The starting design is a 94-residue helical minibinder aimed at a SirA family protein from a Gammaproteobacteria bacterium. It rests on the target with its third and fourth helices.

Target sequence: MVSVSRHVLDARNLLCPMPVIRTQQTAATLAVGDVLEVRCTDPGALADIPAWCRVHGHELLDAQTHGDELVITLRIAEPSRTGC

Starting binder sequence: SKKKIFKLFRKLFKQADNLPDDVLIELAYDLFKELLAVLKNEEDKDEEEAEFISDIESILEILEGFLKNDASGASKHFVIKFIRFAIDWYDKNQ

In silico complex, binder last:
């Protein structure tokens, strides 16, 4: 049985476009259904990562701001197609 | 050569807002592919250049997603940011 796992990517103190580049790199190592939490400080990530999710068909689960920190949570979808 | 490719990146950056999105994405994609080929063919790469190569590979994967999924609007902003990232890396590593 393949279990679904949760992963954390620390992209704090990285400026655009590094958070989305690191998100792509990390997502490529994950399995469908895995949850990725991305921690950012660049406010541009609030636009970039959700847009990246839409294009690649990943599910945006949450996007929260706590002070100067952004936490964006997503679920990995099928890599070969963006829609089902 | 790297110098010629980065001159093209600068030209593309200046023209980006005036190009149709699909044209900008294709031109940037081709430039990043050409850059990657040049960098991979170099000898004695240090860790910073190896990391940049990995970043370029990731950029190409992101751009492929936009090309395949007919992404509109959002793609131009990513491409402009990726071009700037490459120019900044080159300027820092002269």
């Amino acid at each position: 049985m393949v279990s679904v796992s949760r992963h954390v990517l620390d992209a704090r103190n990285l400026l655009c476009p590094m958070p989305v580049i690191r998100t792509q790199q990390t997502a490529a190592t994950l399995a469908v259904g895995d949850v990725l939490e991305v921690r950012c400080t660049d406010p541009g990530a609030l636009a970039d990562i959700p847009a990246w999710c839409r294009v690649h068909g990943h599910e945006l689960l949450d996007a929260q701001t706590h002070g100067d920190e952004l936490v964006i949570t997503l679920r990995i979808a099928e890599p070969s197609r963006t829609g089902c | 050569s790297k110098k010629k490719i980065f001159k093209l990146f600068r030209k593309l950056f200046k023209q980006a807002d005036n190009l149709p999105d699909d044209v900008l994405i294709e031109l940037a994609y081709d430039l990043f592919k050409e850059l990657l080929a040049v960098l991979k063919n170099e000898e004695d790469k240090d860790e910073e250049e190896a990391e940049f190569i990995s970043d370029i590979e990731s950029i190409l994967e992101i751009l492929e997603g936009f090309l395949k999924n007919d992404a509109s609007g959002a793609s131009k902003h990513f491409v402009i940011k990726f071009i700037r990232f490459a120019i900044d890396w080159y300027d820092k590593n002269q």

Along the binder's helix 3, E51 and D55 form salt bridges with the target's R22, D55 and S58 hydrogen-bond to its Q25, and E61 to its Q24. The binder's I59, I62 and F66 lie against target I21, W52 and V55, respectively. From helix 4, F78, F82 and F85 cover a nonpolar patch that includes target P17, M18, V20 and I21, while K81 pairs with target D48.

All the structures and changes in binding described here come from computation, not from measurement. Each mutant is compared with its parent, the best design up to that point.

The first mutant combines D55E, S58I and F66K, and predicted affinity falls sharply. In the parent, these helix 3 residues reach target I21, R22, Q24, Q25 and V55. The substitutions lengthen an acid, enlarge a serine and put a charge where a ring met a valine. Any of these could be costly, but the model cannot place the mutant reliably, so there are no new contacts to interpret.

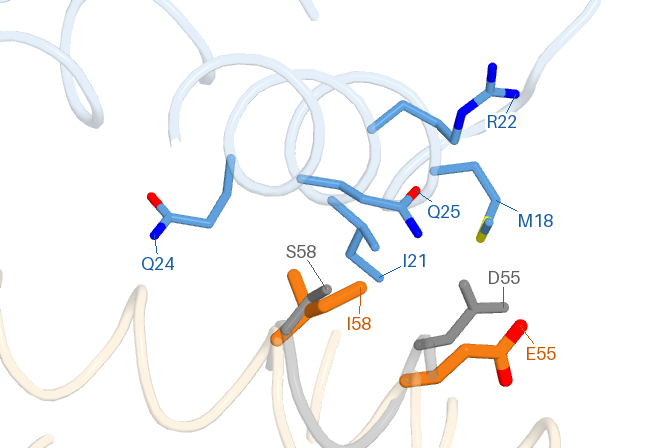
The binder's S58I and D55E beside target M18, I21, R22, Q24 and Q25, with old side chains in gray, new ones in orange and target residues in blue. Each close-up shows one of several predicted models, with close polar atoms joined by dashes; a bond that most other predictions lack is treated as absent in the text.

With I62V alone, the binder is less likely to bind, by the model. Valine still touches target Q24 and W52, as isoleucine did, but the binder's F82 loses contact with target V20. Being one carbon shorter, valine probably fills this space less snugly.

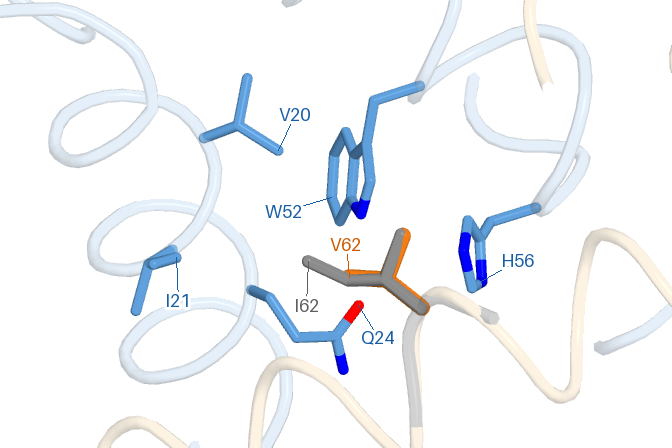
I62V with target V20, I21, Q24, W52 and H56.

F85W, on helix 4, leaves predicted affinity about where it was. Phenylalanine lies against target P17, M18 and I21, and tryptophan keeps only P17 and M18. The site seems to tolerate a larger ring without rewarding it, and the parent stays.

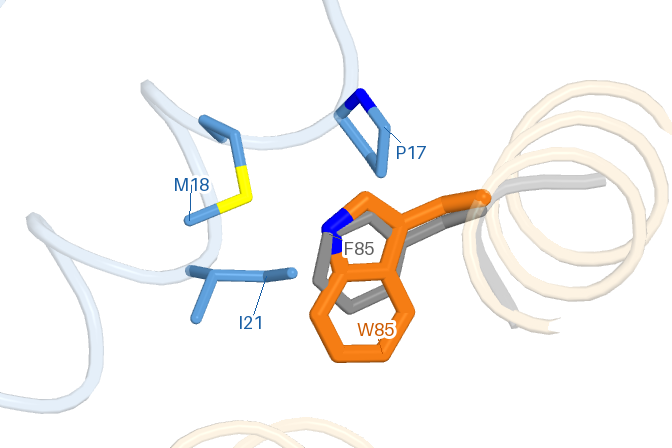
F85W next to target P17, M18 and I21.

G65A is favored by the calculation. The helix 3 glycine only grazes target V55 and H56, whereas alanine's methyl group settles against both, and the binder's N69 now leans on V55 too. Alanine may fill a small gap, and it also suits a helix better than flexible glycine does. This mutant becomes the parent.

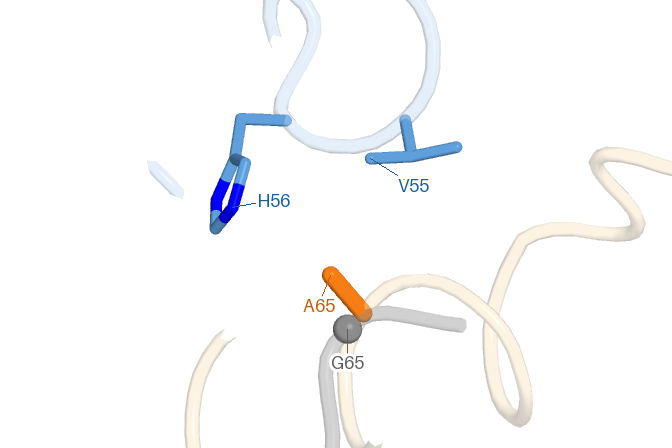
G65A facing target V55 and H56.

Together, S58Q and H77N are expected to reduce affinity. Glutamine at 58 reaches target I21 and hydrogen-bonds to Q24, but gives up the serine's bond to Q25. The binder's S54 picks up a bond to Q25, while D55 loses its hold on both Q25 and I21, and F82 leaves V20. Asparagine at 77 lacks the histidine's hydrogen bond to target D48. Either substitution could account for the loss.

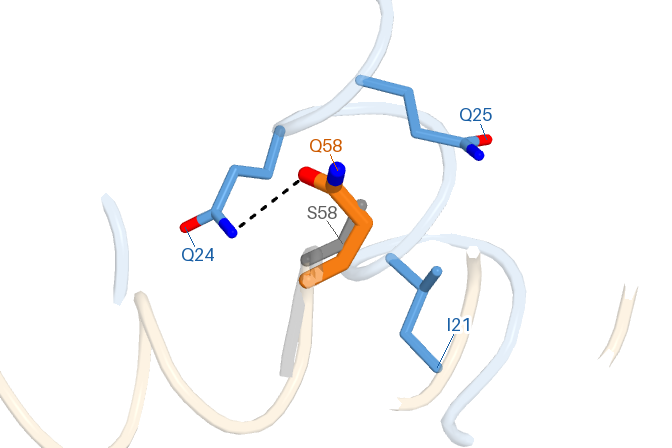
S58Q among target I21, Q24 and Q25.

The next mutant carries S54H, D55L and S58N, and the calculation strongly disfavors it. Histidine at 54 hardly reaches target Q25, much like the serine before it. Leucine at 55 trades contact with I21 for M18 and cannot hydrogen-bond to Q25, while asparagine at 58 bonds to Q24 instead of Q25. Farther off, the binder's H77 parts from target D48 and F82 from V20. Leaving the Q25 amide without its partners is a plausible cost, though no one substitution can be blamed.

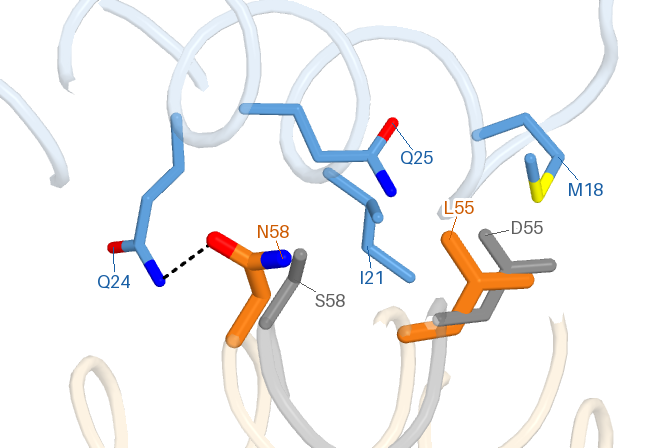
S58N and D55L with target M18, I21, Q24 and Q25.

When S58V is made on its own, predicted affinity falls. Valine keeps contact with target Q24 and Q25 and adds I21, but cannot form the serine's hydrogen bond. The neighbors suffer too: the binder's D55 loses its bond to Q25, and F85 slips off I21. A branched side chain may be too bulky where the helices meet, gaining a contact of its own while displacing others.

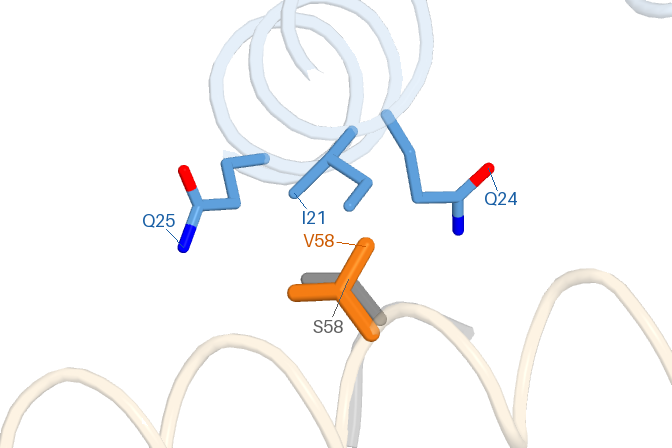
S58V against target I21, Q24 and Q25.

D55N, E61K and K68L together make no appreciable difference to predicted affinity. Asparagine at 55 does what aspartate did, touching target I21 and hydrogen-bonding to Q25, which suggests that this job needs no charge. Lysine at 61 loses the glutamate's bond to target Q24, and position 68 makes no lasting contact as either lysine or leucine. None of the three is carried forward.

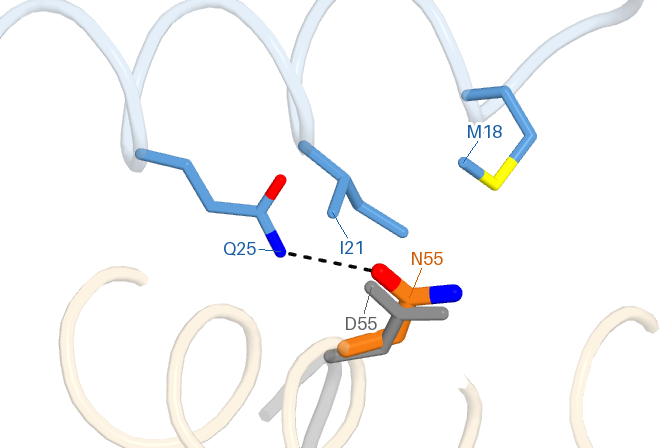
D55N near target M18, I21 and Q25.

K81E with F82E makes the binder far less likely to bind, by the model. The lysine's salt bridge to target D48 disappears, leaving an acid near an acid. The phenylalanine covered target P17, V20 and I21, and its replacement touches only P17. Helix 3 contacts shift as well, with I62 gaining I21 while D55 loses it and S58 stops resting on Q24. Charge repulsion and a carboxylate on a nonpolar surface are both likely penalties, but this mutant cannot separate them.

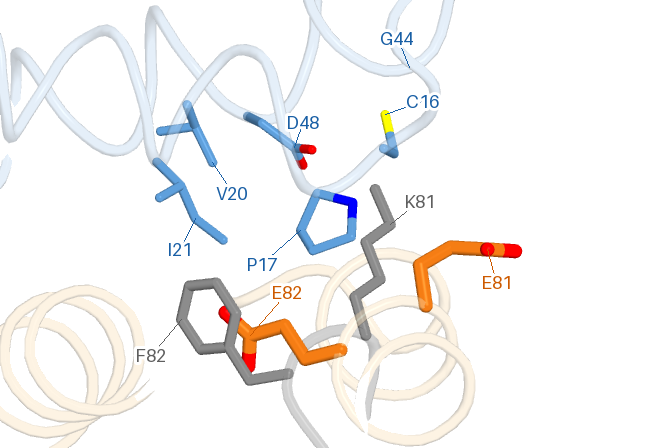
K81E and F82E with target C16, P17, V20, I21, G44 and D48.

For the combination of S58I, E61Q and A65L, predicted affinity drops steeply. Isoleucine at 58 reaches target I21 but has no hydrogen bond to Q25, glutamine at 61 scarcely meets Q24, and leucine at 65 keeps H56 but loses V55. The binder's F78 gains target W52, yet I62 loses it, and D55 lets go of I21 and Q25. Putting larger side chains at two small positions may wedge helix 3 out of place.

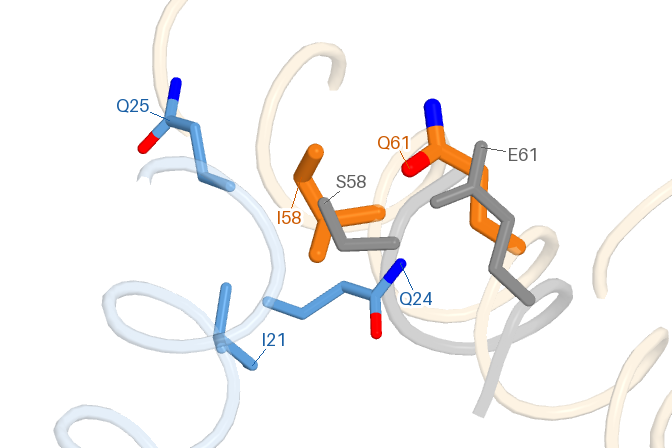
S58I and E61Q beside target I21, Q24 and Q25.

E61Q returns, this time with F78L, and the pair is expected to enhance affinity. Here glutamine preserves the glutamate's hydrogen bond to target Q24. Leucine at 78 keeps the ring's contacts with target V20 and D48 but not A51. The binder's K81 now rests against D48, while H77 loses its bond to that residue. The smaller leucine might let helix 4 sit more comfortably, although neither substitution is tested alone. Both pass into the new parent.

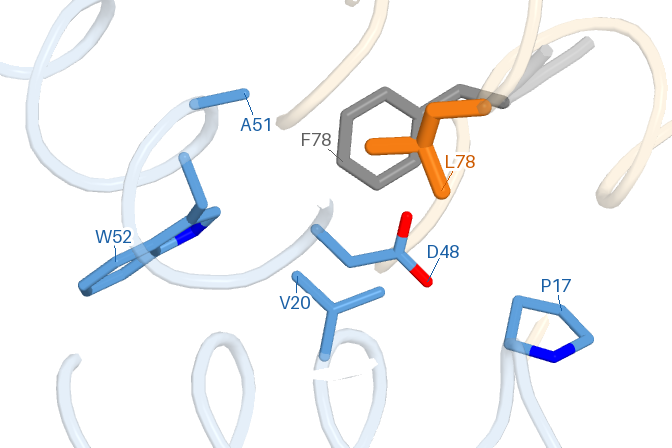
F78L with target P17, V20, D48, A51 and W52.

In the loop between the two helices, N69Y and S72F leave predicted affinity essentially unchanged. Asparagine hydrogen-bonded to the backbone of target V55, and serine to R54. Tyrosine merely brushes target V55 and S80, and phenylalanine finds no stable partner. These bonds at the rim of the interface may be worth little, perhaps because water competes for them. The parent is retained.

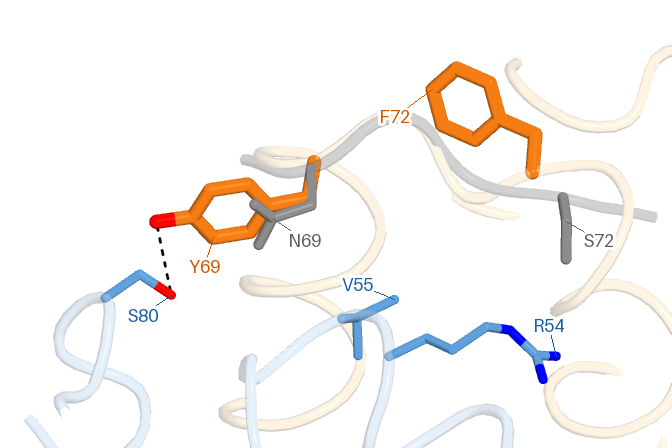
N69Y and S72F near target R54, V55 and S80.

With the single substitution S58A, predicted affinity rises. Alanine stays against target Q24 and Q25 despite losing the serine's hydrogen bond. The binder's S54 gains a backbone hydrogen bond with Q25, and Q61 now nestles against Q24. Since valine also lacks the hydroxyl but was disfavored, small size and a preference for helices seem to matter more here than hydrogen bonding. Alanine is carried forward.

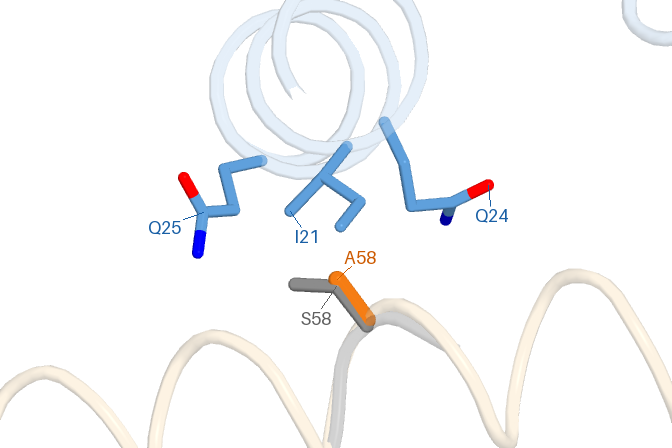
S58A against target I21, Q24 and Q25.

The calculation favors the next mutant, made of K14R, D55N and F66M. Position 14, on helix 1, has no persistent target contact before or after. Asparagine at 55 keeps target I21 and the bond to Q25 and adds M18, while methionine takes over the phenylalanine's place on V55. Meanwhile the binder's A65 loses target V55 and H56, and L78 loses V20. The contacts do not clearly explain the gain, and D55N appeared earlier in a neutral mutant, so credit stays with the trio. All three join the parent.

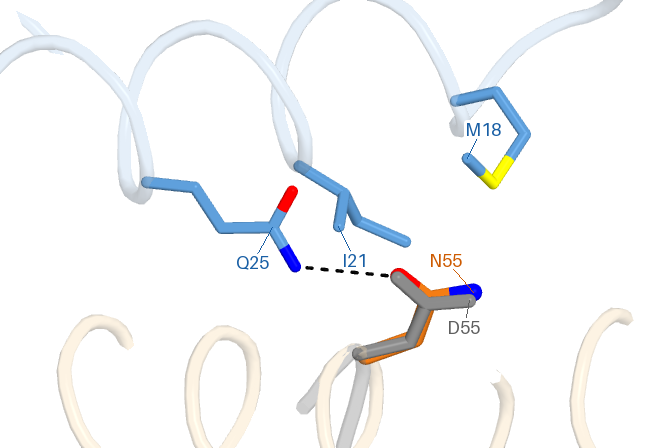
D55N with target M18, I21 and Q25.

Q61S with N69L is neither favored nor disfavored by the calculation. The short serine loses the glutamine's hydrogen bond and close contact with target Q24, only skimming that residue and H56. Leucine at 69 replaces a bond to the backbone of target V55 with a nonpolar contact to the same residue. Either both positions are forgiving or their effects cancel, and the parent stands.

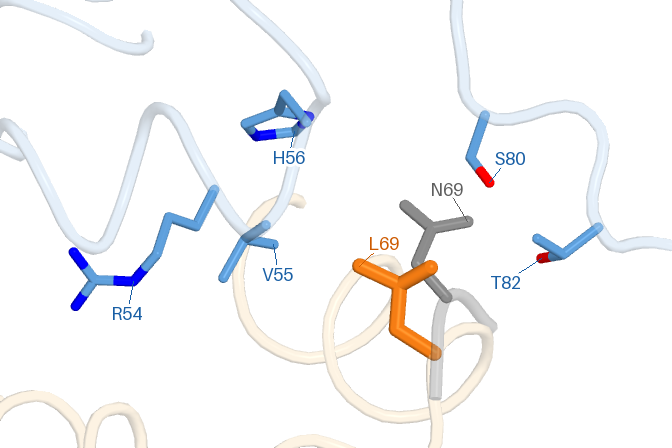
N69L among target R54, V55, H56, S80 and T82.

E51A and K81W together are expected to reduce affinity. In this parent, E51 only just reaches target R22, and alanine loses even that. Tryptophan at 81 lies against target C16 and P17 but gives up the lysine's contact and salt bridge with D48. The binder's L78 regains target V20, while N55 loses M18. The missing salt bridge is the likeliest cause, consistent with the earlier mutant containing K81E, though position 81 never changes alone.

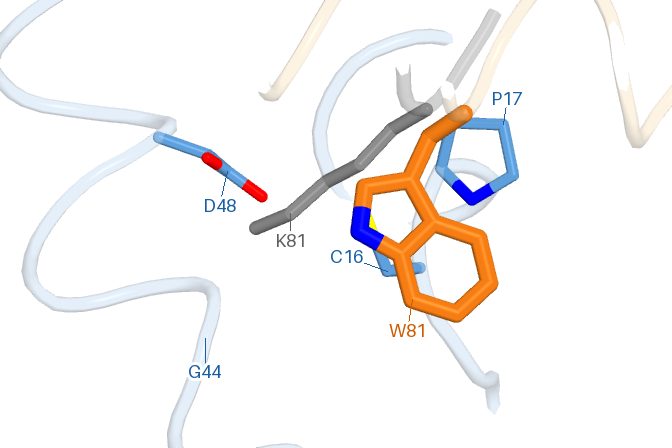
K81W beside target C16, P17, G44 and D48.

The best design overall therefore carries K14R, D55N, S58A, E61Q, G65A, F66M and F78L. By the model, it is far more likely to bind than the starting design, and its interface is predicted with confidence.

Final binder sequence: SKKKIFKLFRKLFRQADNLPDDVLIELAYDLFKELLAVLKNEEDKDEEEAEFISNIEAILQILEAMLKNDASGASKHLVIKFIRFAIDWYDKNQ

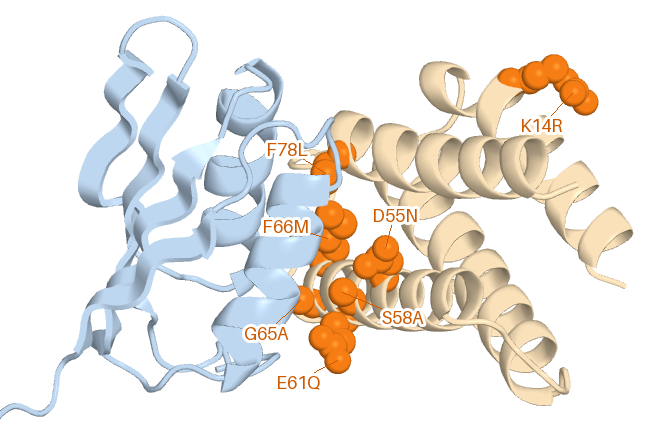
The whole final complex, with the target in pale blue, the binder in pale orange and the side chains that differ from the start as orange spheres.

For this target, the predictions favor a binder whose helix 3 fits closely against I21, Q24, Q25, W52 and V55. Alanine does best among the residues tried at binder positions 58 and 65, and isoleucine is preferred to valine at 62, with I59 and M66 supplying further nonpolar contact. Polar side chains at 54 and 55 serve the target's Q25, and the one at 55 need not be charged. Glutamine at 61 suits target Q24, although that position and loop positions 69 and 72 appear tolerant.

On helix 4, the predictions favor nonpolar cover for the target's P17, M18, V20 and I21, provided by phenylalanines at binder positions 82 and 85. Beside target D48, the favored arrangement is leucine at 78 and a positively charged lysine at 81. They argue against residues larger than serine at 58 and, on the evidence of combined substitutions, against leucine at 55 or 65, acids at 81 and 82, and trading the lysine's salt bridge for an aromatic ring.